# A minibinder for an interferon alpha-10-like protein

The target was an interferon alpha-10-like protein from Orectolobiformes.

Target sequence: MVELAPEQNHTEKWAPEKSGHLGYHGTVQREEVKIRTVLLNMALSCIWRFWVALVSVSGILTLGCEQLAFRNIETRNKLTLMGGKLTLRCLKVTRIPRGPSLIDLTKNFQVEDKLLLIHQALEQINKTFIENLNTAPWDPDRLETFLIQLSEQLTNVKGCVREPVAASRSEEIQQYFGKLRELLERERFSDCAWEIVRSRTMYYLQQIQTITAQIPSNTTG

Starting binder: SSFDFLDELFDLVYDHIDLFDKLPDEFEDAAEPALKAIQDGASDDEVRRLLNRAKSYARRAKRRRR

This is the structural model for those sequences.
């Protein structure tokens, strides 16, 4: 049995089984189905291309660079929500390592180099908390929430750079966070030492906030 | 901010360590608000105000001891 045509969708069956061959009518129906299939595939391709263009125009991939300041504010909020008490007594008994200013280090940097240094500082913060996580004095759920937010911020900053993030761009930053980790070990992971680390972390997140304000939004480009 | 307020507060404590040892509750009442503001990431203006209040206390207390 030959099934032939659509509305003008005649398929191949014009020469019925007399010849077992699709006659001229069957050839015309095949050309109509073929044309409709090509048009459908073109329409689906256009829809797919429109969806891809819509996603690209919506800036899902570019929202990361526009979110730098927002992500940093969220990290600061989660750090505050961890709670804890740095006391004046802690300052009496635990010497605070003096550290570099990120603002000063980056003041003459190009945007890409500012972002790379921010990424390095955030990586060092993350390393400092994770290496001795089980000794930290804060609520484990709040600490986890902060670390998740910090990891999301790291991914966001990495998405804004074109170069692979290097291990270290500043020996001064690496050495300073090394001193904070040495402070934790020397003080046997005391609550005071951890609160100093938390307070130094806030200091650097505030500097990062200032630096992100110097990075042009894509609204002008 | 370019200010390292925790370092400034550390210097205040060490510059007046004898006062702090002698009158710990009074010293804490004057300086703990600055420390809490620093830890919570308060604005530069608020932290500066609280630090100046703590410094003013320390100067007045030093005059009383002379």
């Amino acid at each position: 049995m030959v099934e032939l045509a659509p509305e003008q969708n005649h398929t191949e069956k014009w020469a019925p089984e007399k010849s077992g061959h699709l006659g001229y009518h069957g050839t015309v129906q095949r050309e109509e189905v073929k044309i409709r299939t090509v048009l459908l595939n073109m329409a689906l391709s256009c829809i797919w291309r429109f969806w891809v263009a819509l996603v690209s125009v919506s800036g899902i991939l570019t929202l990361g660079c526009e979110q730098l300041a927002f992500r940093n504010i969220e990290t600061r909020n989660k750090l505050t929500l961890m709670g804890g008490k740095l006391t004046l007594r802690c300052l009496k008994v635990t010497r605070i390592p003096r550290g570099p200013s990120l603002i000063d280090l980056t003041k003459n940097f190009q945007v890409e180099d500012k972002l790379l240094l921010i990424h390095q500082a955030l990586e060092q913060i993350n390393k400092t908390f994770i290496e001795n996580l089980n000794t930290a004095p804060w609520d484990p759920d709040r600490l986890e929430t902060f670390l998740i937010q910090l990891s999301e911020q790291l991914t966001n900053v990495k998405g804004c750079v074109r170069e692979p993030v290097a291990a270290s761009r500043s020996e001064e930053i690496q050495q300073y966070f090394g001193k904070l980790r040495e402070l934790l070990e020397r003080e046997r992971f005391s609550d005071c030492a951890w609160e100093i680390v938390r307070s130094r972390t806030m200091y650097y997140l505030q500097q990062i906030q200032t630096i992100t304000a110097q990075i042009p939004s894509n609204t002008t480009g | 901010s370019s200010f390292d307020f925790l370092d400034e507060l550390f210097d205040l404590v060490y510059d007046h360590i004898d006062l702090f040892d002698k009158l710990p509750d009074e010293f804490e009442d004057a300086a703990e608000p600055a420390l809490k503001a620093i830890q919570d990431g308060a604005s530069d203006d608020e932290v500066r105000r609280l630090l100046n209040r703590a410094k003013s206390y320390a100067r007045r207390a030093k005059r009383r001891r002379r």

Every structure and outcome here reflects a computed view of the interface, and none was measured in a laboratory.

## The N-terminal loop and first helix

In round 1, F3Y+F10L+A42G was predicted to help binding. Binder F3 had only grazed target Y203, whereas Y3, in a shifted pose, lay against I103, Y203, Q206 and Q207. In the first helix, F10 had rested on target R95, while L10 nestled against L91, I96 and R98. G42 made no lasting contact. Broader nonpolar burial may explain the gain, though no substitution was isolated. This design became the current lead.

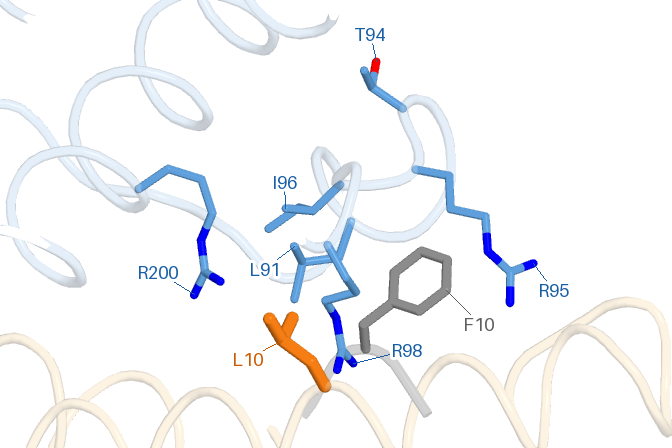
F10L near target L91, I96 and R98, with the old side chain gray, the new one orange and target residues blue. Dashes in these pictures mark polar contacts in a single prediction; the description keeps to bonds found in a majority of the models.

Round 2, S2N+Y3F+Y14F+N52D, gave looser predicted binding than the current lead. N2 lost the serine's hydrogen bond to target Q206, F3 no longer reached I103, and F14 could not make the tyrosine's hydrogen bonds to the backbone of L91 and I96. Position 52 stayed clear of the target. The missing hydroxyls plausibly shared the cost.

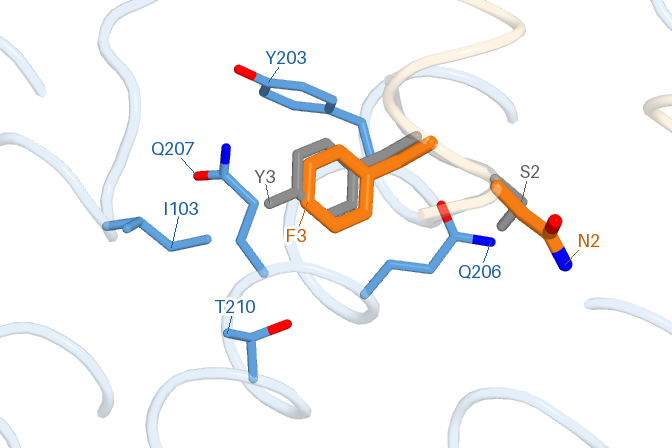
Y3F and S2N near target I103, Y203 and Q206.

In round 3, D7E+Y14L+E28M+E32D greatly weakened the modelled interface. E7 kept the salt bridge to target R200, and D32 still touched L88. However, L14 gave up the tyrosine's hydrogen bonds, and the uncharged M28 lost a salt bridge to target K92. The pose shifted and binder Y3 lost contacts, so the damage may have been cumulative.

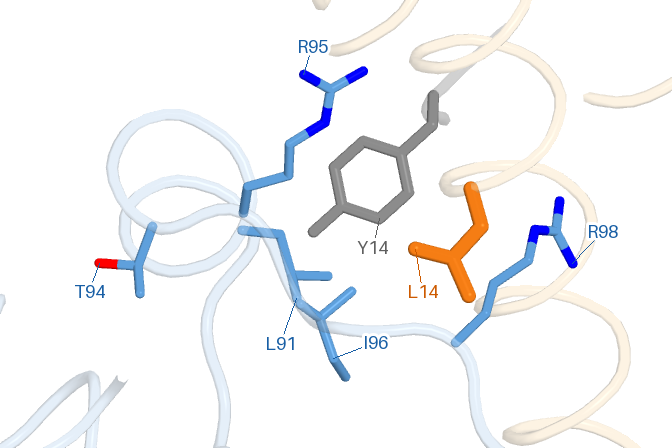
Y14L near target L91, R95, I96 and R98.

Round 4, S2N+D7M+L23N+E28S, was a probable severe impairment. No reliable pose emerged, leaving the new contacts unknown. The substitutions removed the acids paired with target R200 and K92, along with a leucine beside K92, which suggests that this basic surface was left poorly matched.

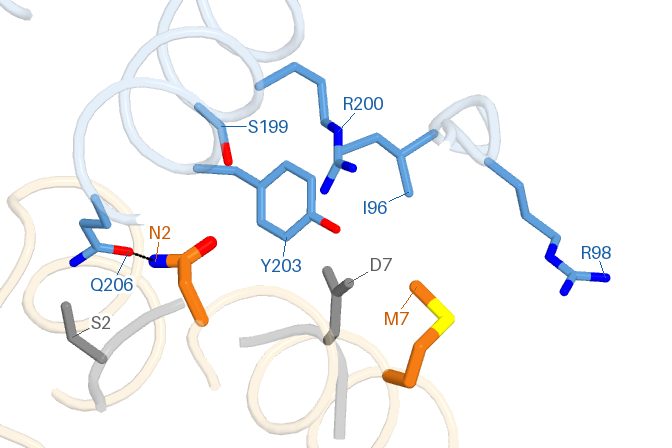
D7M and S2N near target R98, R200, Y203 and Q206.

## The surface around target L91 and I96

Round 5, Y14S, likely made a poorer binder than the current lead. The tyrosine in the first helix had lain against target L91 and R95 and hydrogen-bonded to the nearby backbone, but the short serine held no stable contact. As the pose shifted, binder Y3 lost contacts and D4 paired with target R200, an exchange that apparently fell short.

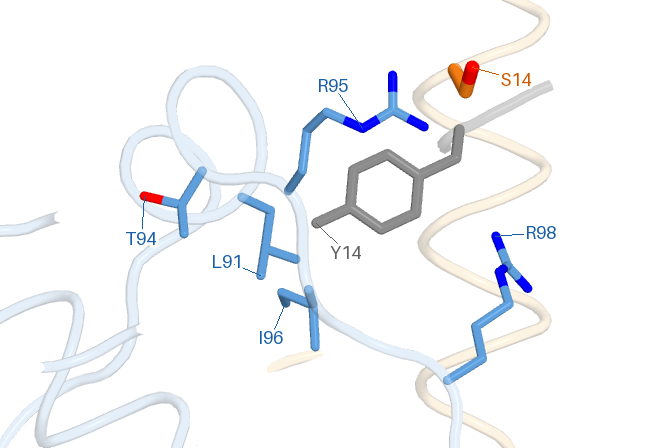
Y14S near target L91, R95 and I96.

Round 6, L10F+Y14F+I17R+G42A, left predicted binding about the same, and the lead was retained. F10 kept contact with target L91 and I96 and reached I196. F14 lacked the backbone hydrogen bonds but lay along K92, T94 and R95, while R17 touched K92 as isoleucine had. Binder D4 gained contacts and Y3 lost some, so the shifted pose seems to have balanced out.

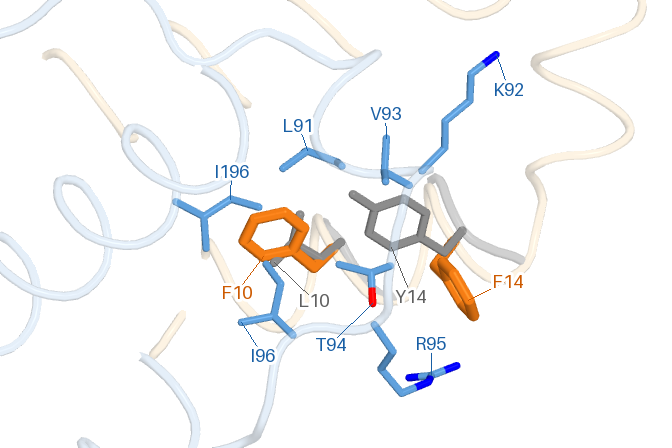
Y14F and L10F near target L91, K92, R95 and I196, with the old binder laid onto the new pose.

In round 7, L10M hurt predicted binding. Methionine still touched target I96 and R98 but lost L91, and binder Y14 lost its hydrogen bond to the L91 backbone. Greasiness alone was apparently insufficient: the flexible, unbranched chain may have fitted L91 less well than leucine or phenylalanine.

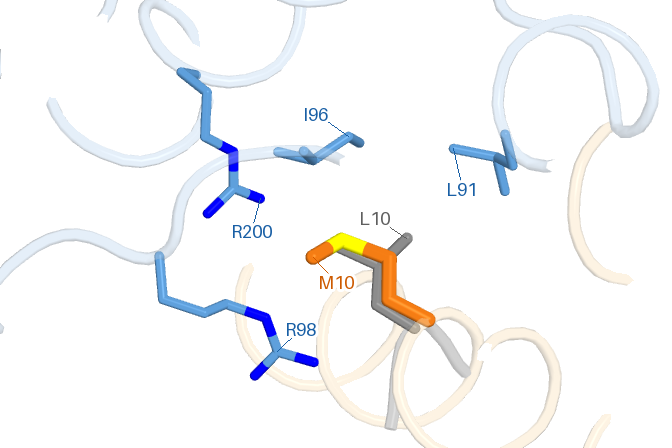
L10M near target L91, I96 and R98.

Round 8, Y14S+H16N+I17L+E28G, produced tighter predicted binding and became the current lead. S14 and N16 made no lasting contacts, L17 took over isoleucine's place against target K92, and G28 gave up the salt bridge to that lysine. In the shifted pose, binder Y3 lost contacts, while D4 engaged target R200 and Y203 and L6 met L91. The contacts do not readily explain the gain. Since Y14S alone had been unfavorable, its companions apparently offset it or changed its effect.

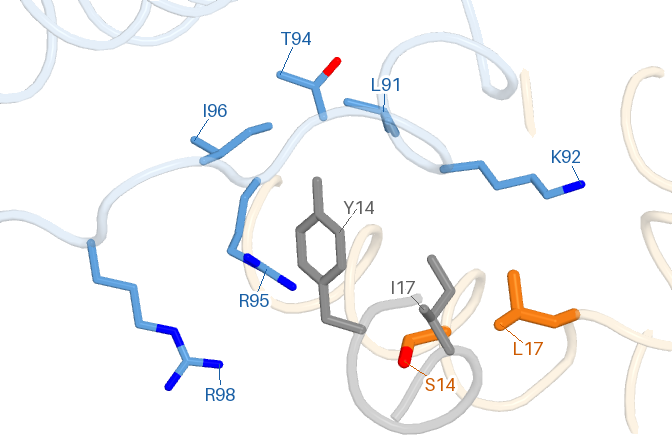
Y14S and I17L near target L91, K92, R95 and I96.

## The second helix and its surroundings

In round 9, D4N+F27M+E32Q+I38L sharply weakened the modelled interface, and no dependable pose was found. N4 lacked the charge that had paired with target R200, and M27 lacked the ring that had rested on L88. Either loss could have mattered, but neither could be separated from the substitutions at 32 and 38.

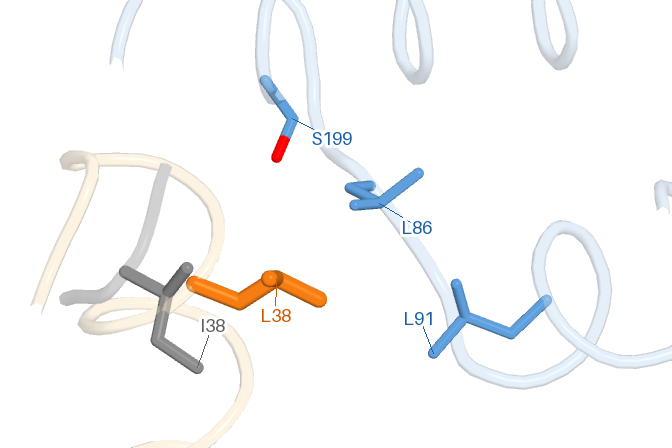
I38L near target L86, L91 and S199.

Round 10, E32Q+I38N+Q39M, was another probable large impairment. Binder Q39 had hydrogen-bonded to target E195 and the L86 backbone. Methionine, with no side-chain amide, lay against R198 and S199 instead. Q32 moved to target K85, N38 made a backbone hydrogen bond with Q206, and binder V13, L17 and L35 lost contacts around L91 and K92. Losing the polar anchor at 39 may have loosened both helices.

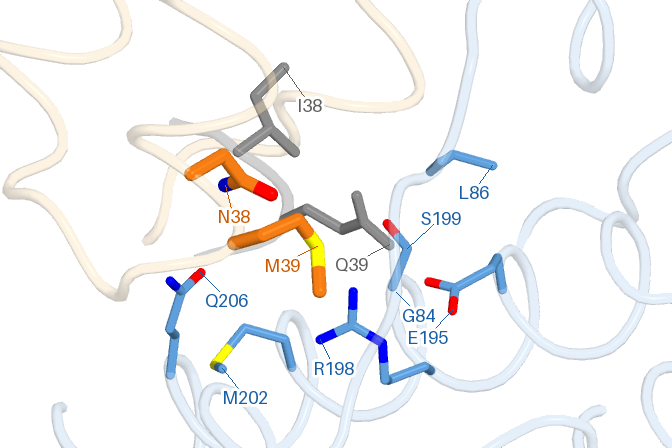
Q39M and I38N near target L86, E195, R198 and Q206.

## The ends of the binding surface

Round 11, L6M+D7S+V13P+D21G, likely made a far poorer binder than the current lead, and it docked differently. S7 and G21 forfeited salt bridges to target R98 and K92, although S7 found R200. M6 left L91 for L86, and P13 only brushed the target. Proline and glycine both tend to destabilize helices, so the first helix may have suffered in shape as well as charge.

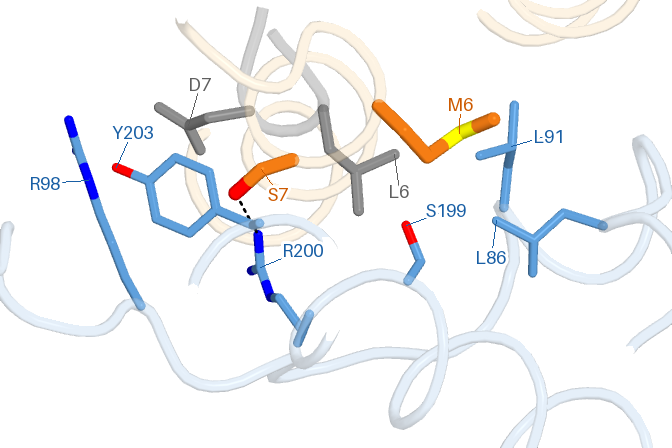
L6M and D7S near target L86, L91, R98 and R200.

Round 12, S2W+L6W+Q39Y+G41Y, strongly impaired predicted binding and yielded no credible pose. Large aromatics replaced S2, which had hydrogen-bonded to target S101; L6, which had lain against L91 and R200; the Q39 amide; and G41, whose backbone had bonded to Q206. Crowding and lost hydrogen bonds are both plausible causes.

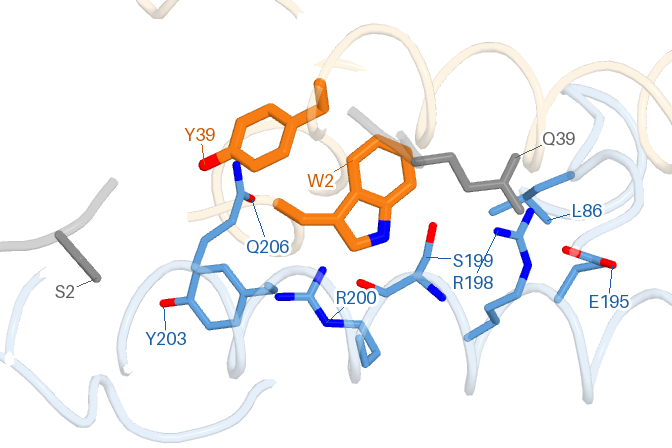
Q39Y and S2W near target L86, E195 and Q206, with the variant laid onto the earlier design's pose.

## The target's L86–L88 loop

In round 13, E32Q was predicted to help binding, and it became the current lead. Glutamate in the second helix had simply rested against target L88. Glutamine hydrogen-bonded to the backbone of L86 and L88, and binder Q39 added a bond to S199. An amide can donate as well as accept hydrogen bonds, which probably suits exposed backbone better than a carboxylate. The setbacks in rounds 9 and 10 therefore likely arose from the accompanying substitutions.

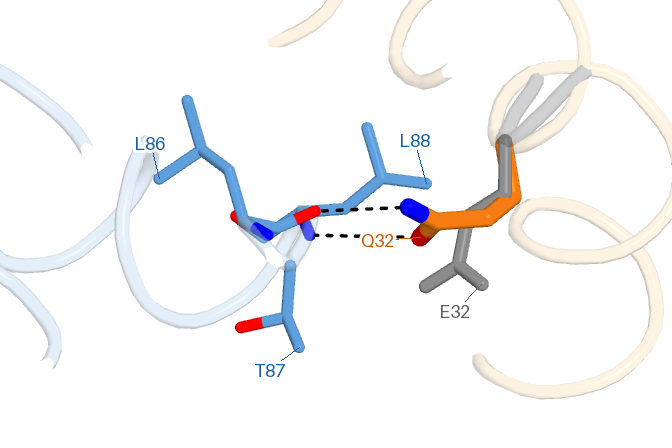
E32Q near target L86, T87 and L88.

## The first helix between target L91 and R200

Round 14, D4P+L10M+V13S, gave much looser predicted binding than the current lead, with no trustworthy pose. It removed the acid facing target R200, the leucine against L91 and I96, and the valine beside K92. L10M had already been unfavorable alone, and the other losses probably compounded it.

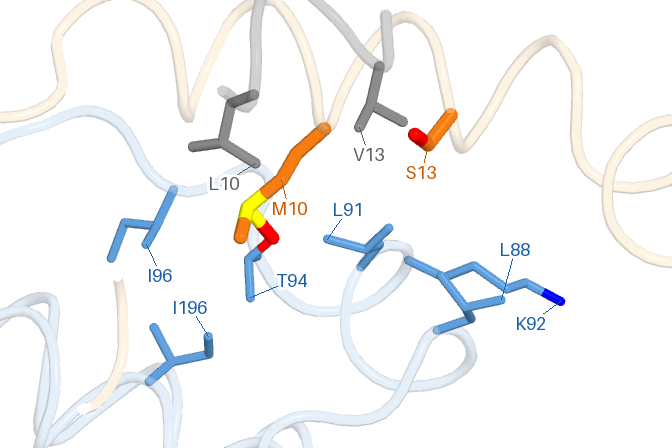
L10M and V13S near target L91, K92 and I96.

In round 15, D4P+D7M+P33A markedly weakened the modelled interface. Neither P4 nor M7 could keep the salt bridges to target R200 and R98, while position 33 stayed out of contact. The pose shifted, M7 settled against S199, R200 and Y203, and binder L6 and L10 lost contacts with L91 and I96, respectively. The acids may have helped hold those leucines in register.

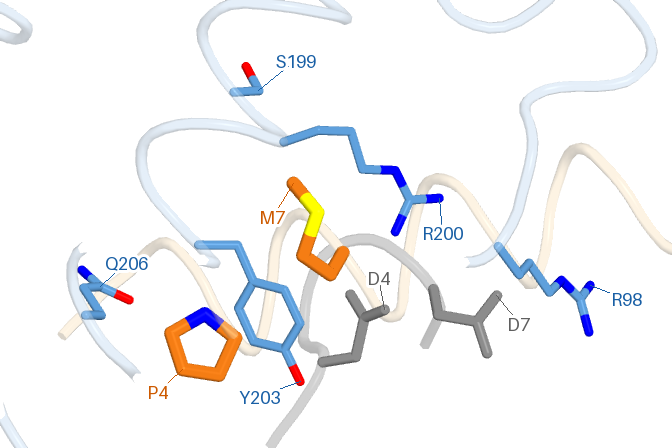
D7M and D4P near target R98, R200 and Y203.

Round 16, L10G, was a probable impairment. Without a side chain, position 10 barely reached target L91 and lost I96. Binder L6 moved onto I96 and V13 onto L91, but L6 left R200 and Q39 lost its bond to S199. The neighbors apparently filled the gap imperfectly, and glycine may also have softened the helix.

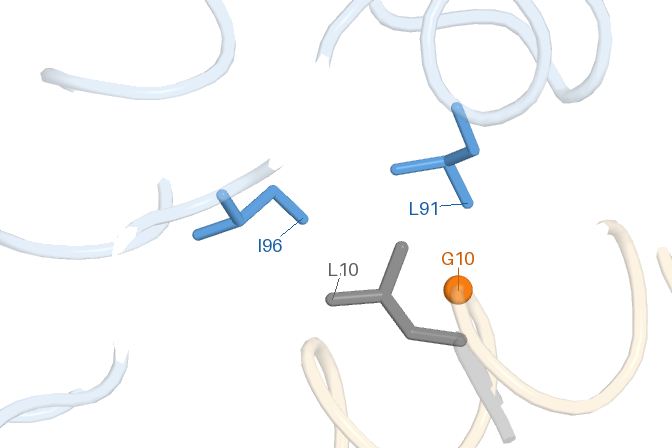
L10G near target L91 and I96.

## The assembled interface

The best design was the lead from round 13, carrying F3Y+F10L+Y14S+H16N+I17L+E28G+E32Q+A42G. Its interface was confidently modelled, and its predicted binding was far better than that of the starting design.

Best binder: SSYDFLDELLDLVSDNLDLFDKLPDEFGDAAQPALKAIQDGGSDDEVRRLLNRAKSYARRAKRRRR

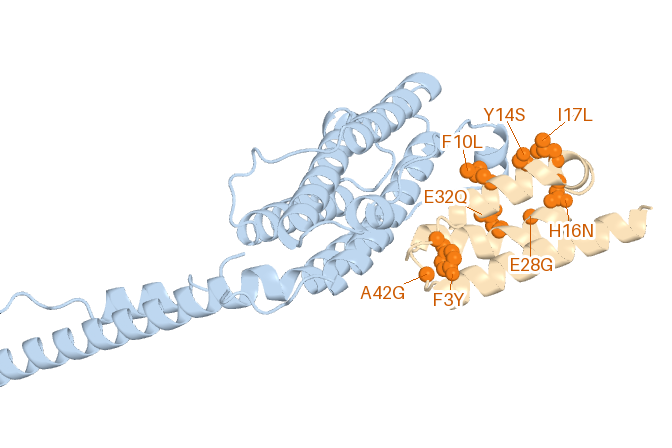
The whole final complex, with the target pale blue, the binder pale orange and side chains that differ from the start as orange spheres.

## What the target wants from a binder

The predictions favored nonpolar cover for target L86, L88, L91 and I96, supplied by binder L6, L9, L10, F20, A31 and L35, with V13 and L17 alongside target K92. At position 10, leucine did better than methionine or glycine, while phenylalanine was tolerated alongside other substitutions.

Around this core, they favored acids facing basic residues: binder D4 at target R200, D7 and D11 at R98, and D21 at K92. Glutamines at binder positions 32 and 39 suited the backbone of the target's L86–L88 loop, with Q39 also reaching E195 and S199. Binder G41 and G42 made backbone hydrogen bonds with target Q206.

The predictions disfavored designs that removed the acids at 4 or 7, replaced Q39, put proline in the first helix or added several bulky aromatics, although each was tested only in combination. Context mattered too: Y14S was unfavorable alone yet belonged to the best predicted design.